Interviewer: What is the starting design, and how does it sit on its target? These are the sequences.

Target: PPTLNEILIDEESEDAPYHIALLSTAIIPPITEEIICRGLIIRILFRNHLFLGFIVSSVFFALIHESDTLIGYLPYFYSGLIFGYTYLKTKRLEVPILIHFINNLLAI

Starting design: DDFFDDALDDLYDDLYPDDPLSPPQLKVIQKSLALAQGFNNDFSEYETAVNNGQDPASVLEKMLPQLQAHFNQAGDLLEDLYDDDFFDDDDD

Designer: It is a 92-residue, three-helix minibinder against a CPBP family intramembrane glutamic endopeptidase from Staphylococcus aureus. Its second and third helices cover a hydrophobic stretch of the target from I20 to I44. The third also reaches target R92, L93 and E94, while the loop after the first meets target R47. All structures and outcomes here are model predictions, so experiments might show something different.

Interviewer: What happens in the first round, with L78I and Y82N in the binder's third helix?

Designer: The pair is computed to be highly favorable and becomes the incumbent. I78 touches the same target residues as the leucine: I35, L93, E94 and I97. N82 rests against target R92, as the tyrosine does, but its short amide adds hydrogen bonds to E94 and the L93 backbone. Those bonds plausibly help, though the two edits cannot be separated.

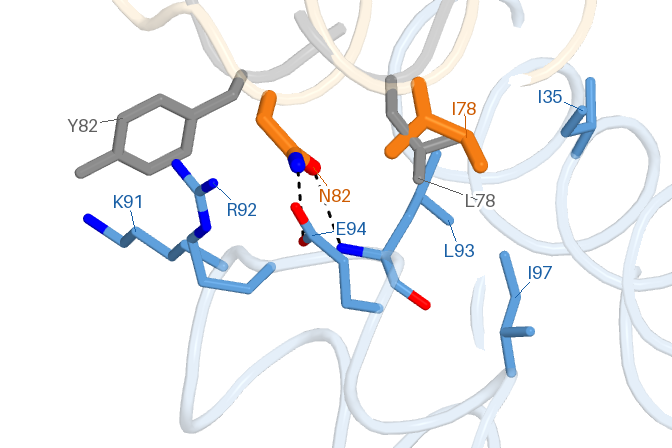
L78I and Y82N near target I35, R92, L93 and E94, with old side chains gray, new ones orange and target residues blue. Here and below, any dashes link polar atoms that lie close in one sampled model; the text follows the consensus of the predictions, so the two can differ.

Interviewer: And Y12F in the first helix, with L77Y in the third?

Designer: They are predicted to be severely damaging. In the incumbent, Y12 has no lasting target contact and L77 only grazes target I35. A bulky, more polar tyrosine may fit poorly there, but the variant has no reliable placement to inspect.

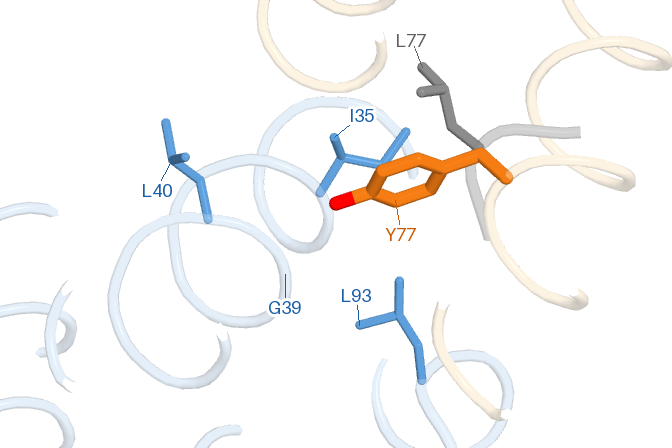
L77Y beside target I35, G39, L40 and L93.

Interviewer: What about Y46F in the second helix and L81F in the third?

Designer: That design is far less likely to bind, by the model, and its position is uncertain. The original Y46 lies against target I20. L81 nestles among target G39, I44 and L93, with a backbone hydrogen bond to R43. Either losing the hydroxyl or crowding the leucine's site could be responsible.

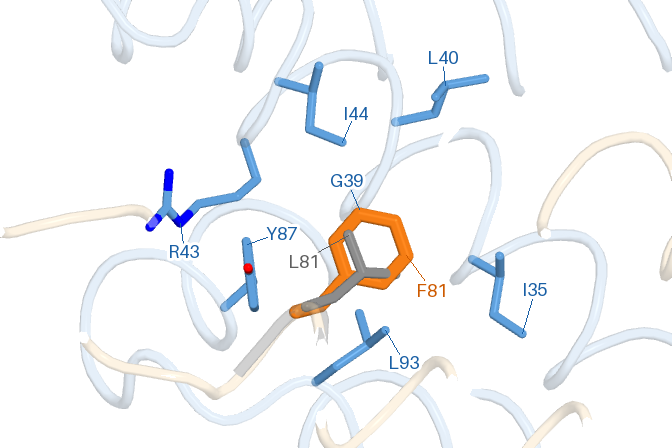
L81F among target G39, R43, I44 and L93.

Interviewer: How do L21G, in the first loop, and F71L, in the third helix, fare?

Designer: They underperform badly in silico. F71 spans target L23, I27, I28 and I31, whereas leucine merely brushes I31. Glycine gives up L21's light touch on target I44 and R47. The binder shifts, and its D19 loses its bonds to target R47 and N48. A floppier loop and a missing ring may both contribute.

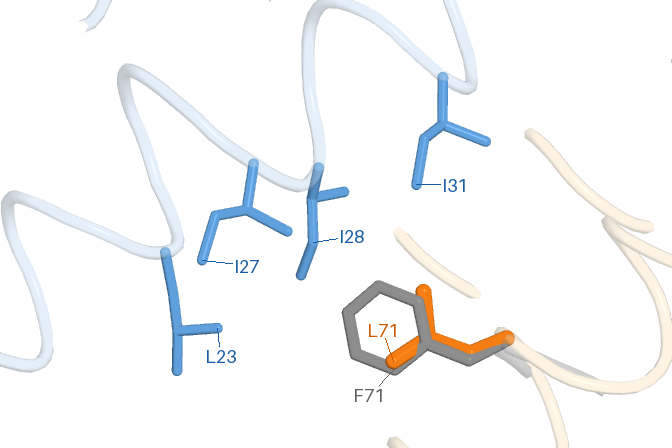
F71L facing target L23, I27, I28 and I31.

Interviewer: What about L21I, with L33E in the second helix?

Designer: These are predicted to be tolerated, without a gain, so the incumbent stays. I21 keeps a light hydrophobic touch, now on target L45 and R47. E33 gives up the leucine's packing on target L40, which suggests that contact is dispensable.

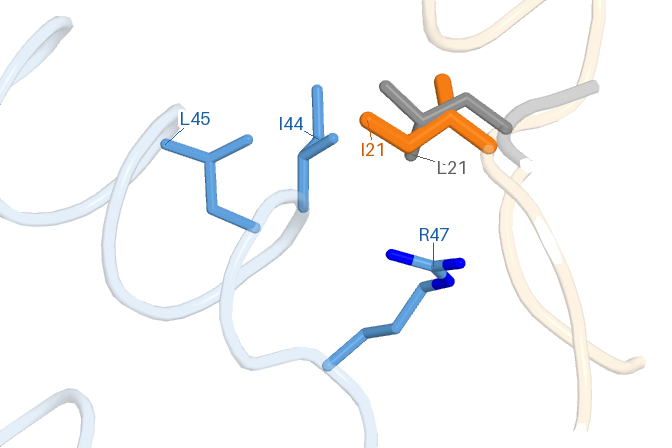
L21I near target I44, L45 and R47.

Interviewer: And Y16L in the first loop, with F43L in the second helix?

Designer: The result is about level in silico, and neither edit is kept. L43 still covers target S24 and I28, trading I20 for L23, while L16 gains a faint contact with target H49. As the binder shifts, D19 loses its salt bridge to target R47 and its bond to N48, but retains its backbone bond to R47.

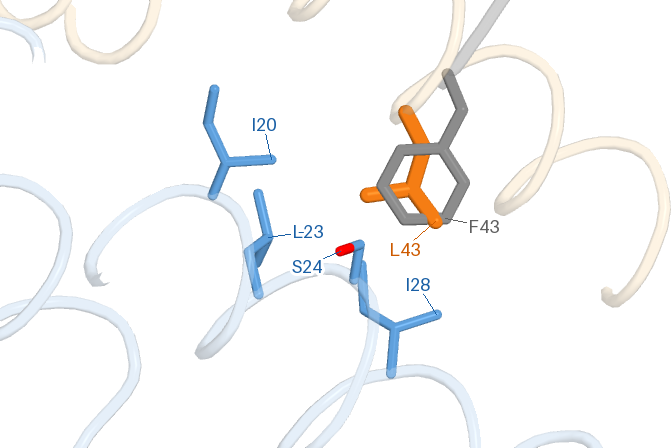
F43L beside target I20, L23, S24 and I28.

Interviewer: What comes of A36Y and A74S, in the second and third helices?

Designer: They are computed to be neutral, leaving the incumbent in place. Y36 packs against target I36, where alanine only skims T32 and I36. S74, still small, touches target I31 and I35 as lightly as before. The extra packing brings no evident benefit.

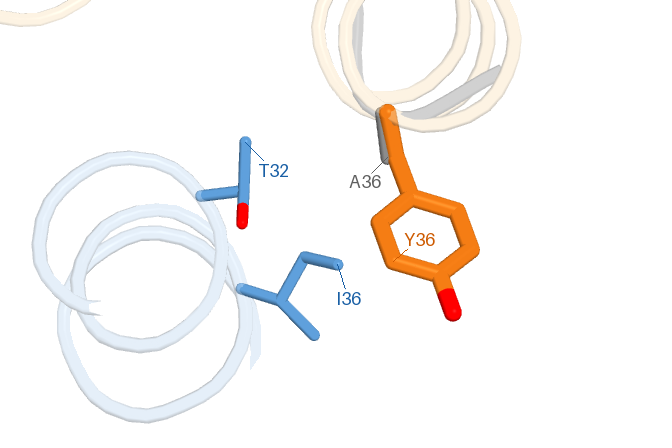
A36Y next to target T32 and I36.

Interviewer: How about L15I in the first helix, with L21K?

Designer: By the model, binding is much less likely. Neither residue at 15 holds a target contact, and lysine loses L21's slight ones. The binder moves, and D19 loses its bonds to target R47 and N48, backbone bond included. With glycine and isoleucine in mind, I suspect a hydrophobic residue at 21 supports this loop, although each comes with another edit.

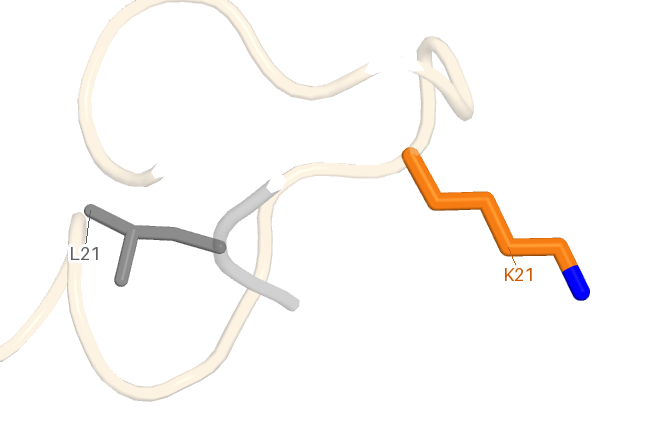
L21K, with the old binder laid onto the new pose.

Interviewer: What do F71N and N82D do in the third helix?

Designer: They are computed to be strongly unfavorable, and no dependable complex emerges. Asparagine offers a small polar group to the hydrophobic patch that F71 covers. Aspartate lacks N82's hydrogen-bond donor and would bring negative charge near target E94. Either could account for the result.

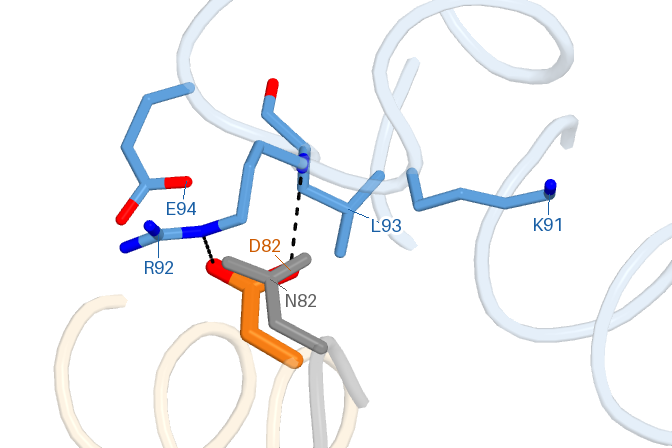
N82D near target K91, R92, L93 and E94.

Interviewer: And the round with Y16P and N82F?

Designer: It underperforms by a wide margin in silico, with no trustworthy placement. Phenylalanine cannot make N82's side-chain hydrogen bonds to target L93 and E94. Y16 has no steady contact to lose, but proline could distort its loop.

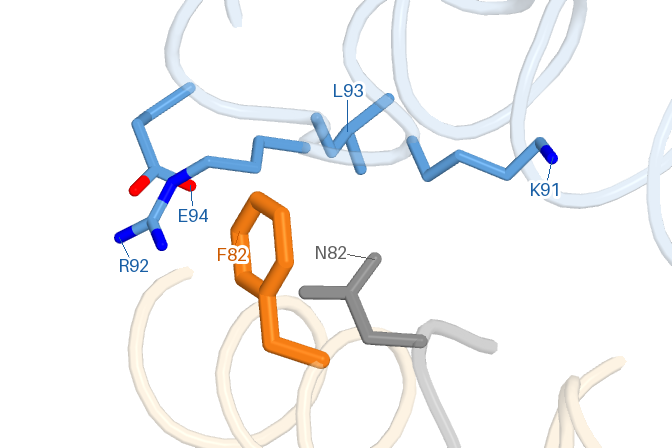
N82F beside target K91, R92, L93 and E94.

Interviewer: What if L81F comes with N82Q?

Designer: That is predicted to be damaging. F81 occupies the leucine's site but loses the backbone bond to target R43. Q82 still touches target R92, yet bonds to neither L93 nor E94, so the amide's reach seems to matter. Binder I78 also leaves target I35.

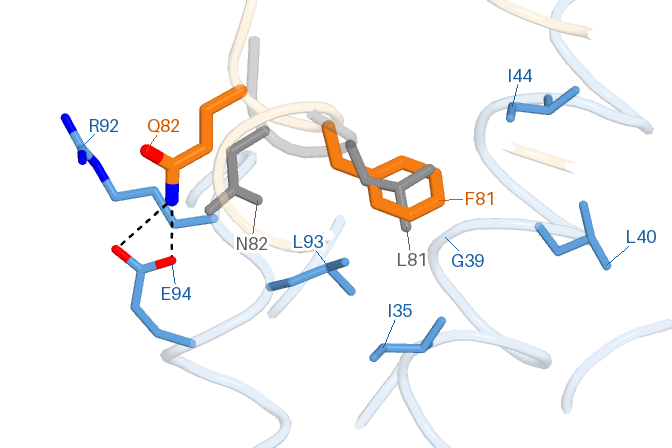
L81F and N82Q among target G39, I44, R92, L93 and E94.

Interviewer: How do F71Y and L77I compare with the incumbent?

Designer: They are about as likely to bind, by the model, and are not carried forward. Y71 keeps only target I31 from the phenylalanine's patch, while I77 sits more firmly on target I35 and binder F43 picks up target L23. An aromatic ring on I31 may suffice, or the added packing may compensate.

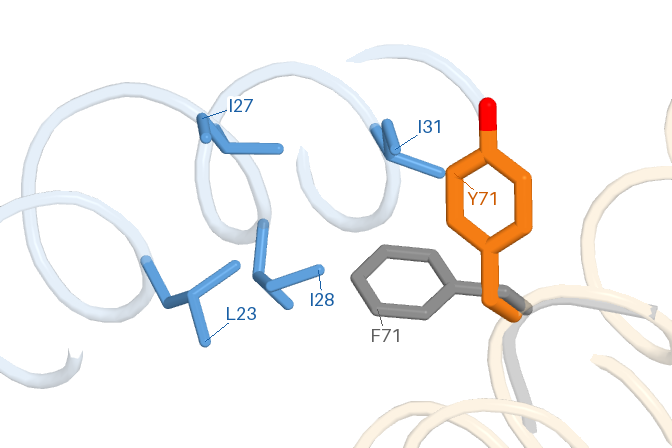
F71Y facing target L23, I27, I28 and I31.

Interviewer: What about I78H with N82E?

Designer: The combination is computed to be very unfavorable and yields no convincing arrangement. Histidine would put a polar ring where I78 meets target I35, L93 and I97. Glutamate would replace N82's bond to target E94 with a like charge. Both are plausible causes.

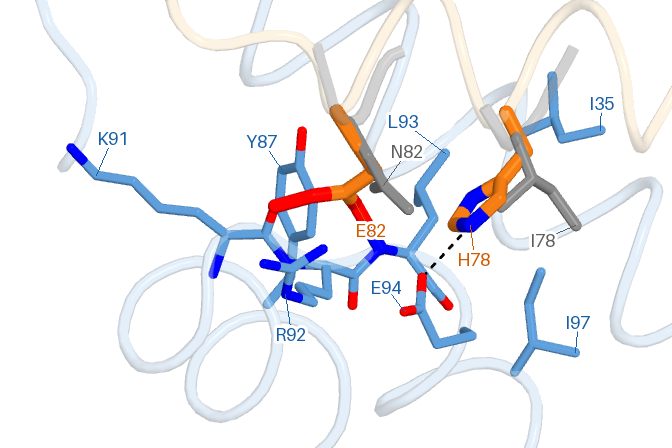
I78H and N82E near target I35, R92, L93, E94 and I97.

Interviewer: And E47N in the binder's second helix, with F86R in its tail?

Designer: This design outperforms the incumbent in silico and replaces it. Binder position 47 has no steady contact before or after. Unlike F86, R86 lies against target R47, despite their like charges. Binder D84 gains target R43, and F87 trades target I44 for L50 and Y87. The tail's rearrangement may help, but the contacts offer no clear explanation.

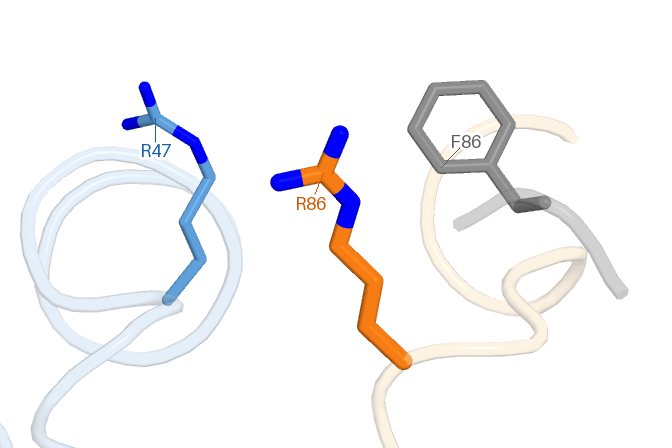
F86R beside target R47, with the old binder laid onto the new pose.

Interviewer: What happens with D19G in the first loop and D92N at the binder's end?

Designer: They are predicted to be advantageous, and both are kept. G19 gives up the salt bridge to target R47 but preserves the backbone bond. Binder D18 takes over the bridge, while Y16 packs against R47 and bonds to the target's L45 backbone. Binder R86 no longer rests on R47, and position 92 stays unengaged. Glycine may let the loop settle better, though its effect is not isolated.

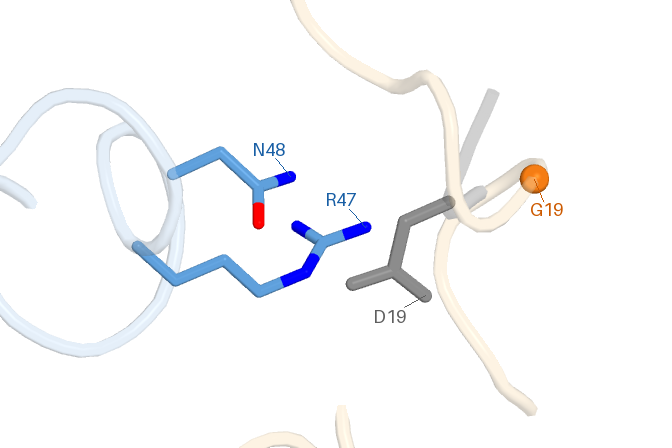
D19G near target R47 and N48.

Interviewer: How about A74M in the third helix, with D89N in the tail?

Designer: Binding becomes far less likely, by the model, and the binder cannot be placed with confidence. A74 lightly touches target I31 and I35, while D89 has no stable contact. Since serine is tolerated at 74, methionine may simply be too large, although the lost charge at 89 could also matter.

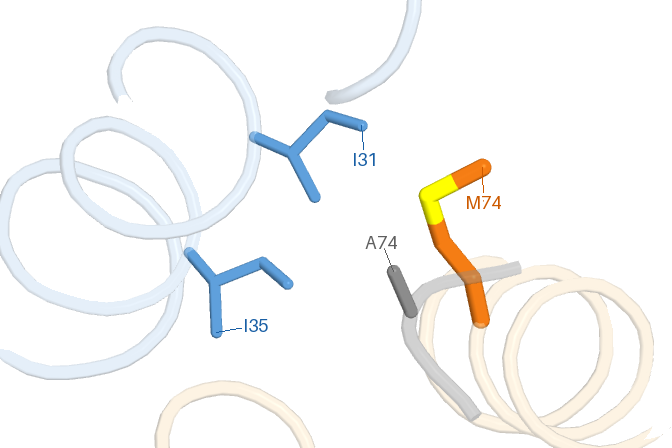
A74M beside target I31 and I35.

Interviewer: Which design comes out best overall?

Designer: The one carrying D19G, E47N, L78I, Y82N, F86R and D92N. It far outperforms the start in silico, and its interface is confidently predicted.

Final design: DDFFDDALDDLYDDLYPDGPLSPPQLKVIQKSLALAQGFNNDFSEYNTAVNNGQDPASVLEKMLPQLQAHFNQAGDLIEDLNDDDRFDDDDN

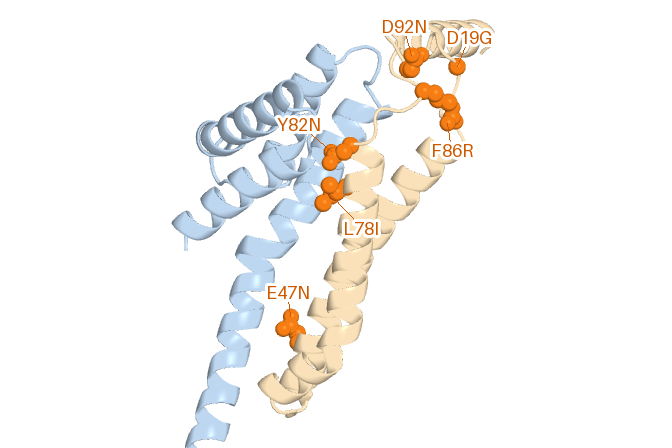
The whole final complex, with the target pale blue, the binder pale orange and side chains that differ from the start as orange spheres.

Interviewer: So what does this target want from a binder?

Designer: The predictions favor a hydrophobic face with precise polar contacts along its edge. Binder I29, F39, F43 and Y46 cover the target's helical surface, with leucine tolerated at 43. In the third helix, they favor an aromatic at 71, a small residue at 74, isoleucine at 78, leucine at 81 and asparagine at 82, bonding to target L93 and E94. In the first loop, they favor a backbone bond from position 19 to target R47, a nearby acid such as D18, and leucine or isoleucine at 21.

Because the edits come in pairs, each preference is an inference. With that caution, the predictions argue against glycine or lysine at 21, losing the ring at 71, added bulk at 74, 77 or 81, histidine at 78, and acidic, aromatic or longer side chains at 82.